Mutating a nanobody against a DUF427 domain-containing protein

Target, a DUF427 domain-containing protein from Alphaproteobacteria: MTEMAADPSSVPIYPAQSDMQPNARRLLVFVRAAGRVRALCEGETGADSQSALLVCELSHSRVYYFPREDVRLDLLVGVAQTSHCPRKGDASYFAFRAADGPVVAWSYEDPIEKAMPLGGYVAFYEDHVTLDIEG

Starting nanobody, numbered sequentially along the chain: QVQLQESGGGLVQPGGSLRLSCAASGTDLRIHLMGWYRQAPGKERELVASIDMFGGTNYAESVEGRFTISRDNVKNTLYLQMNSLKPEDTAMYYCRDLVKNSWGQGTQVTVSS

All structures and binding outcomes here were computed predictions, and none was measured in an experiment.

1. V99F, in the binder's CDR3, was predicted to be very harmful relative to the starting design. The valine had rested against target Y125 and D127, with its backbone hydrogen-bonded to target H128. The mutant could not be placed reliably on the target, perhaps because the site had no room for an aromatic ring.

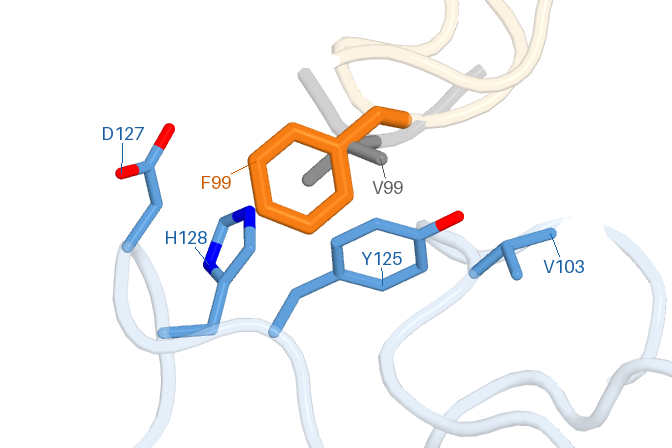
V99F, with the old side chain in gray, the new one in orange, and target V103, Y125, D127 and H128 in blue. Dashes in these pictures mark polar contacts in a single prediction; only those that persist from model to model count as bonds in the text.

2. With D52F, in CDR2, predicted affinity fell steeply. The aspartate had formed hydrogen bonds to the hydroxyl-bearing target residues S83 and Y93. Phenylalanine is much larger and cannot accept such bonds, which may be why no dependable complex emerged.

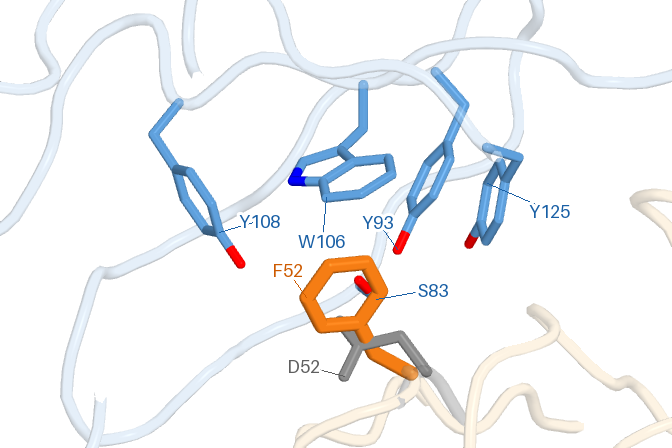
D52F beside target S83, Y93, W106, Y108 and Y125.

3. N101K, in CDR3, was predicted to be severely damaging. The asparagine had hydrogen-bonded to the backbone of target D100 and leaned on target P102. The mutant's binding position was uncertain, but a long, charged lysine plausibly fitted this target loop less well than a short amide.

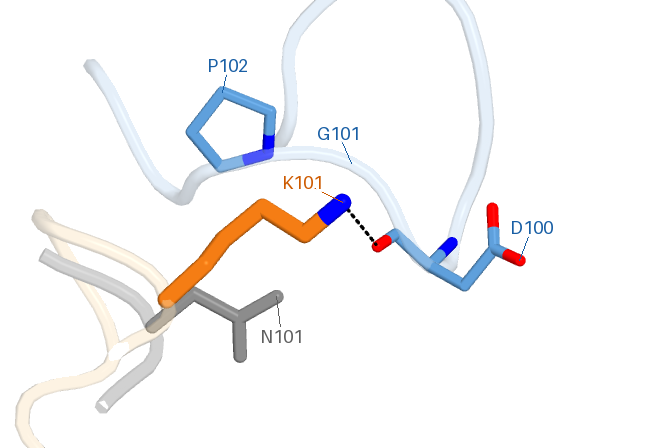
N101K next to target D100, G101 and P102.

4. With I31K, in CDR1, predicted affinity rose sharply, and this mutant became the best design so far. Isoleucine and lysine alike only grazed target Y125. Elsewhere, binder N58 gained a hydrogen bond to target T82, and binder F54 lost its packing against target E57. These small shifts did not explain so large a gain.

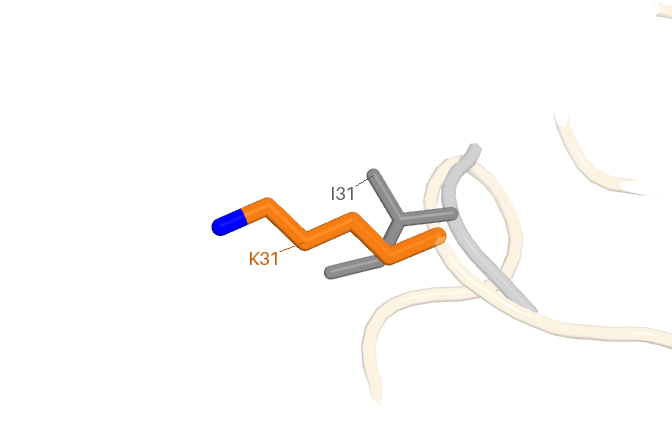
I31K, with no target residue near enough to be drawn.

5. F54K+V99Y had a strongly negative predicted effect. Binder F54, in CDR2, had nestled against target H60, V63, K88 and W106, with a backbone hydrogen bond to target R87, while binder V99 had lain against target Y125 and D127. No reliable arrangement was found for the double mutant, and this result alone could not apportion the blame.

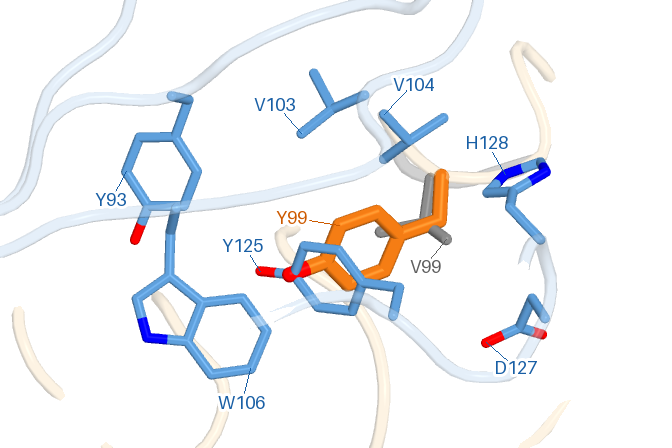
V99Y laid onto the earlier design's pose, among target residues including V103, Y125, D127 and H128.

6. T57I, in CDR2, was predicted to be harmless but brought no gain, and the best design so far was unchanged. Both residues made the same backbone-to-backbone hydrogen bond with target H84, and binder N101 picked up contact with target G101. A bond between main chains needs no particular side chain, which probably explained the tolerance.

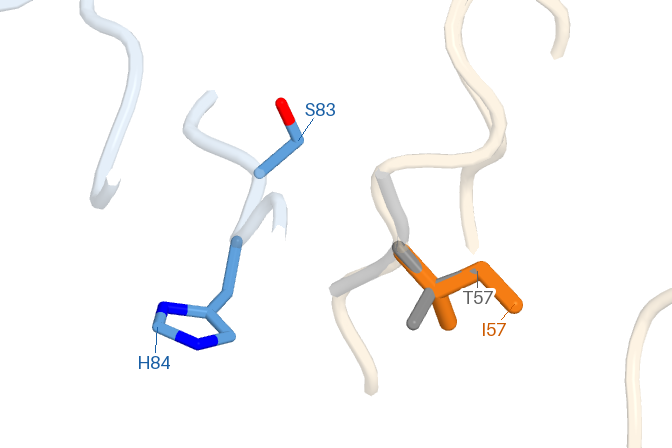
T57I alongside target S83 and H84.

7. L98P, in CDR3, was predicted to be helpful and was carried forward with I31K. Proline gave up the leucine's contact with target Q81 but kept both the packing and the backbone hydrogen bond with target V103. Target Q81 now touched binder S50 and hydrogen-bonded to the backbone of binder M34. The backbone of binder L33 also gained a bond to target Y125, while binder N58 lost its packing on target T82. The compact ring may have let neighboring parts of the binder settle closer.

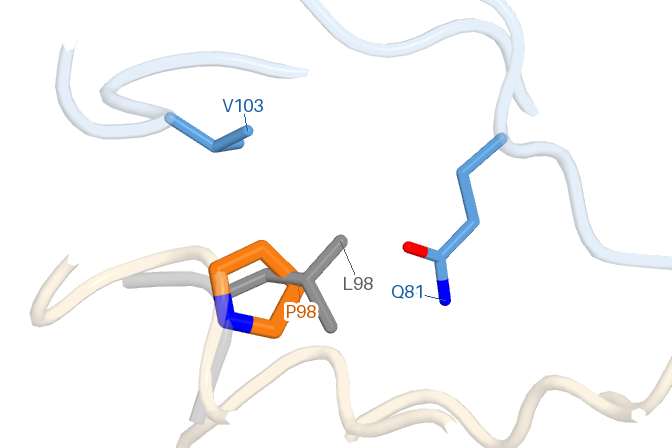
L98P with target Q81 and V103.

8. Predicted affinity fell with F54N. The phenyl ring had contacted target E57, H60, V63, K88 and W106. Asparagine kept the backbone bond to target R87, touched target C85 and formed hydrogen bonds to target K88 and Y108. The new polar bonds apparently did not repay the loss of a broad aromatic surface.

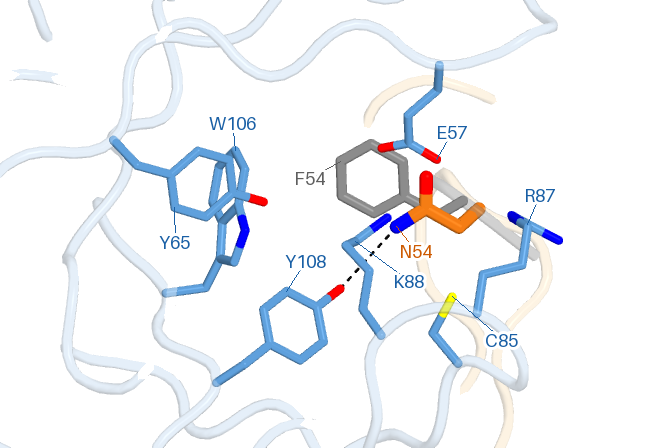
F54N amid target residues including E57, C85, R87, K88, W106 and Y108.

9. N58L, in CDR2, was predicted to be harmful. The asparagine's hydrogen bond to target T82 gave way to leucine packing against target T82 and S83. Binder N101 gained contact with target G101, while binder L33 lost its backbone bond to target Y125. This hydroxyl-rich patch seemed to prefer a polar partner.

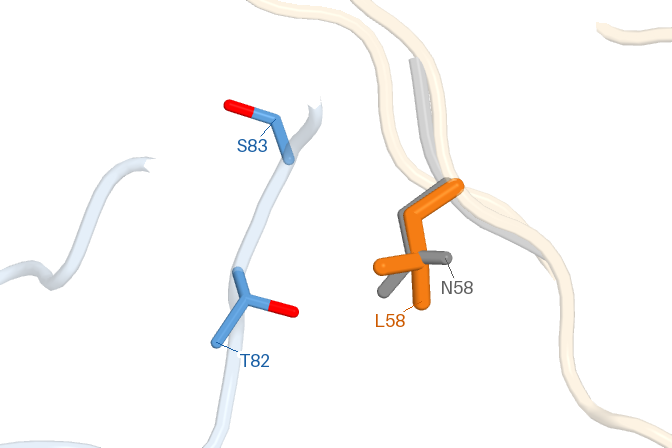
N58L beside target T82 and S83.

10. The predicted effect of G56S, in CDR2, was strongly negative. Glycine had only brushed target S83, H84 and C85, whereas serine pressed against the latter two and hydrogen-bonded to the H84 backbone. Binder N58 also gained packing on target T82. However, binder L33 and M34 lost their backbone bonds to target Y125 and Q81, respectively, and binder D52 lost its packing on target S83. Even a small side chain here may have pushed the rest of the interface out of alignment.

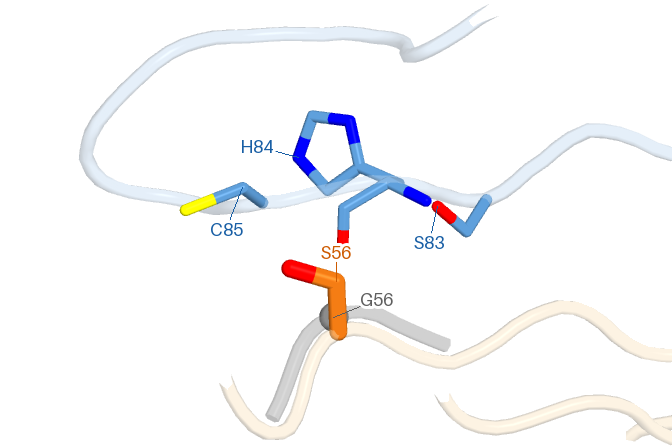
G56S with target S83, H84 and C85.

11. N101P was predicted to be highly damaging, and the mutant had no trustworthy placement on the target. Proline lacks a hydrogen-bond donor, so it probably could not replace the asparagine's bond to the backbone of target D100. Its ring may also have bent CDR3 beside target P102.

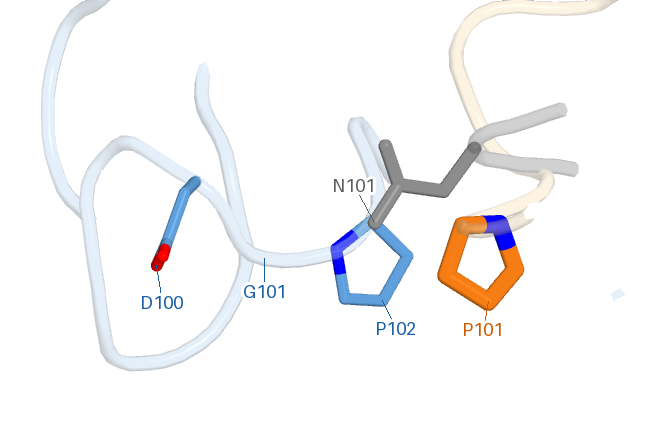
N101P near target D100, G101 and P102.

12. V99Y on its own lowered predicted affinity greatly. The valine had fitted against target Y125 and D127, but the tyrosine mutant yielded no credible complex. Together with V99F, this suggested a site too tight for aromatic rings. It also meant that V99Y could have accounted for the result of mutant 5, leaving the effect of F54K unknown.

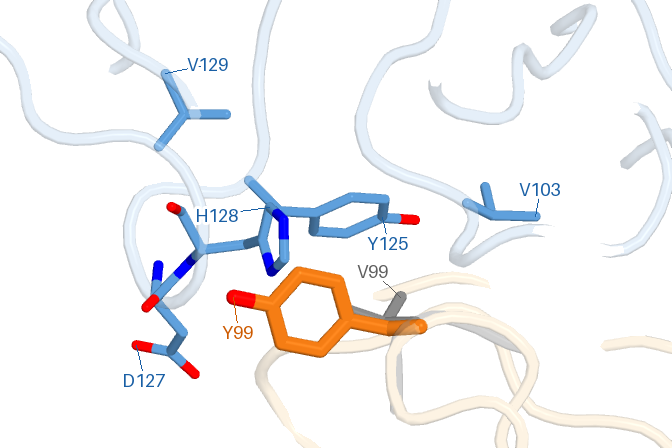
V99Y among target V103, Y125, D127, H128 and V129.

13. F54R was predicted to be very harmful. Arginine formed a salt bridge with target E57 and both touched and hydrogen-bonded to target H60. It lost the phenylalanine's contacts with target V63, R87 and W106, and put its positive charge close to target K88. Binder H32 gained contact with target Y125, and binder D52 lost its bond to target Y93. Charge repulsion and the missing ring likely outweighed the salt bridge.

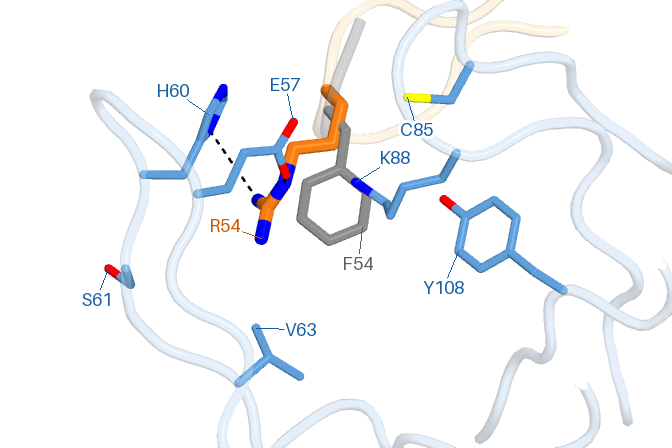
F54R with target residues including E57, H60, V63 and K88.

14. With N101H, predicted affinity dropped far below that of the best design so far. The complex was too uncertain to show what replaced the contacts with target D100 and P102. Histidine can donate a hydrogen bond, as lysine can, so the site seemed to depend on asparagine's size and geometry as well as its polarity.

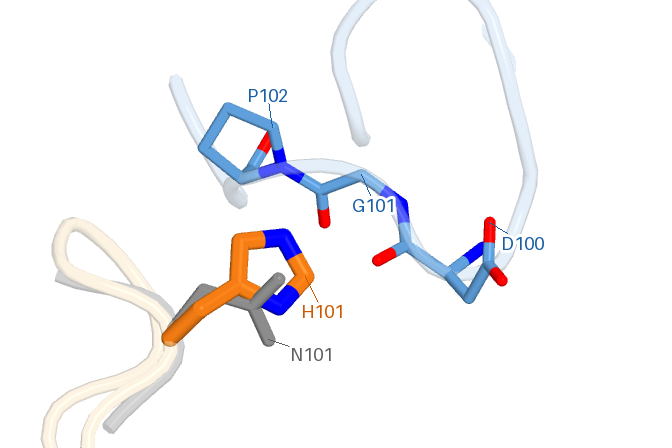
N101H beside target D100, G101 and P102.

15. F54Y was predicted to be tolerated, with essentially no change, and was not adopted. Tyrosine still lay against target E57, H60 and K88, though it lost the packing on target V63 and W106 and the backbone bond to target R87. The bonds from binder L33 to target Y125 and from binder D52 to target Y93 also disappeared. Keeping an aromatic ring here appeared to matter more than any one of those contacts.

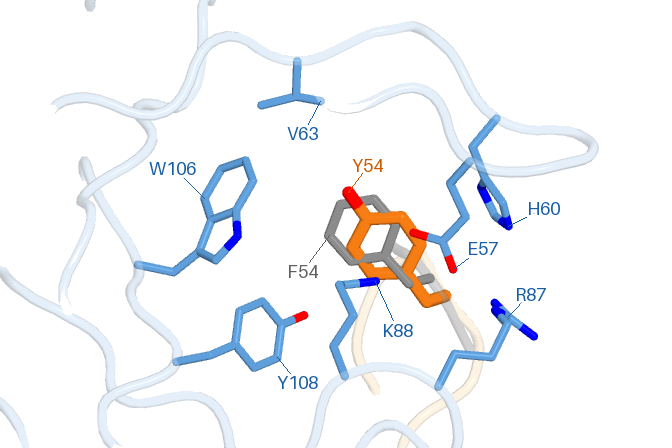
F54Y amid target residues including E57, H60, V63, K88 and W106.

16. M53Q+T57I, both in CDR2, was predicted to be advantageous, and both mutations joined the best design so far. Methionine had made only glancing contact with target H60, W106 and Y125, whereas glutamine lay against Y125 and hydrogen-bonded to it. Binder I57 kept the backbone bond to target H84, and binder F54 lost its packing against target E57. Since T57I had been neutral in an earlier design, M53Q was the likelier source of the gain, although it was not tried alone.

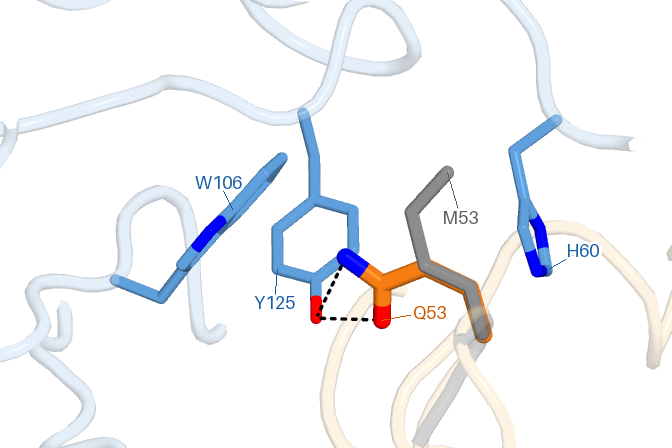
M53Q with target H60, W106 and Y125.

17. F54P had a large negative predicted effect. Proline kept the backbone bond to target R87 and the contact with target K88, but no longer reached target H60 or W106. Binder D52 left target S83 and made new contacts with target Y93 and Y125. Binder M34 lost its bond to target Q81, while binder N58 gained packing on target T82. Besides removing the aromatic ring, proline probably reshaped CDR2.

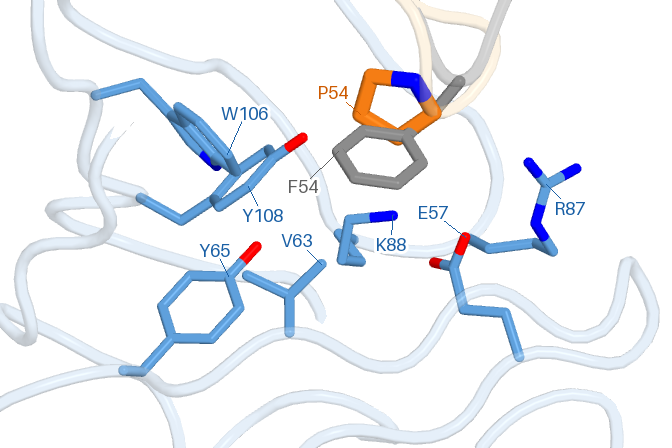
F54P among target residues including V63, R87, K88 and W106.

18. Predicted affinity fell with D52A. The aspartate had hydrogen-bonded to target S83 and Y93 and rested against S83, whereas alanine scarcely reached either. Binder F54 also lost contact with target H60. Since both a smaller and a larger nonpolar residue had fared poorly here, the polar bonds were probably what counted.

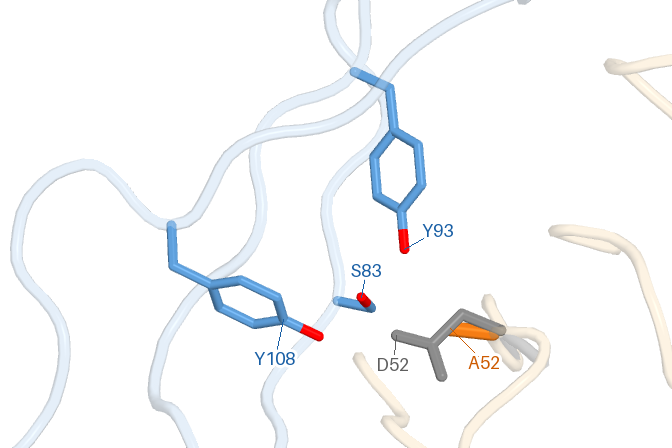
D52A beside target S83, Y93 and Y108.

The best design overall was mutant 16, which carried I31K+M53Q+T57I+L98P. Its predicted affinity was far above that of the starting nanobody, and its interface was modelled with confidence.

Final sequence: QVQLQESGGGLVQPGGSLRLSCAASGTDLRKHLMGWYRQAPGKERELVASIDQFGGINYAESVEGRFTISRDNVKNTLYLQMNSLKPEDTAMYYCRDPVKNSWGQGTQVTVSS

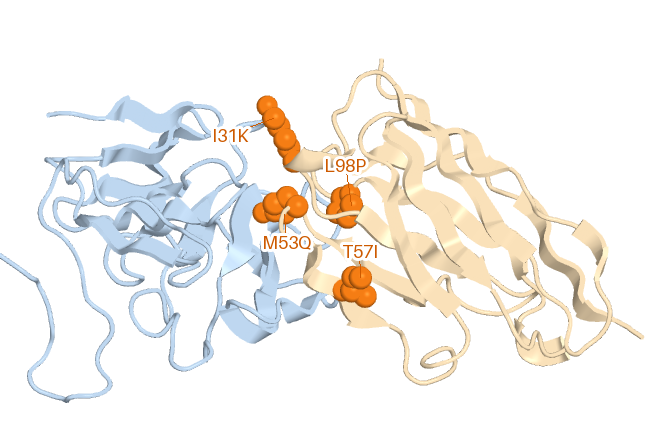
The whole final complex, with the target in pale blue, the binder in pale orange and the side chains that differ from the start as orange spheres.

In the binder's CDR2, the predictions favored an aromatic ring at 54, either phenylalanine or tyrosine, against target H60 and K88. Around it they favored hydrogen-bonding side chains: aspartate at 52 for target S83 and Y93, asparagine at 58 for target T82, and probably glutamine at 53 for target Y125. Glycine was preferred at 56, while position 57 bonded through its backbone and accepted threonine or isoleucine.

In CDR3 they favored compact residues: proline at 98 against target V103, valine at 99 against target Y125 and D127, and asparagine at 101 for the backbone of target D100. In CDR1, lysine at 31 was strongly preferred to isoleucine, for unclear reasons. Binder H32 and K100 engaged target D127, and binder L33, M34, Y37, L47 and S50 gathered around target Q81, but none of these was varied.

The predictions argued against aromatic rings at binder position 99, nonpolar replacements at 52 or 58, serine at 56, lysine, proline or histidine at 101, and loss of the aromatic ring at 54. They also cautioned against judging a mutation by a new hydrogen bond or salt bridge alone, since mutants that gained one at 54 or 56 still lost predicted affinity.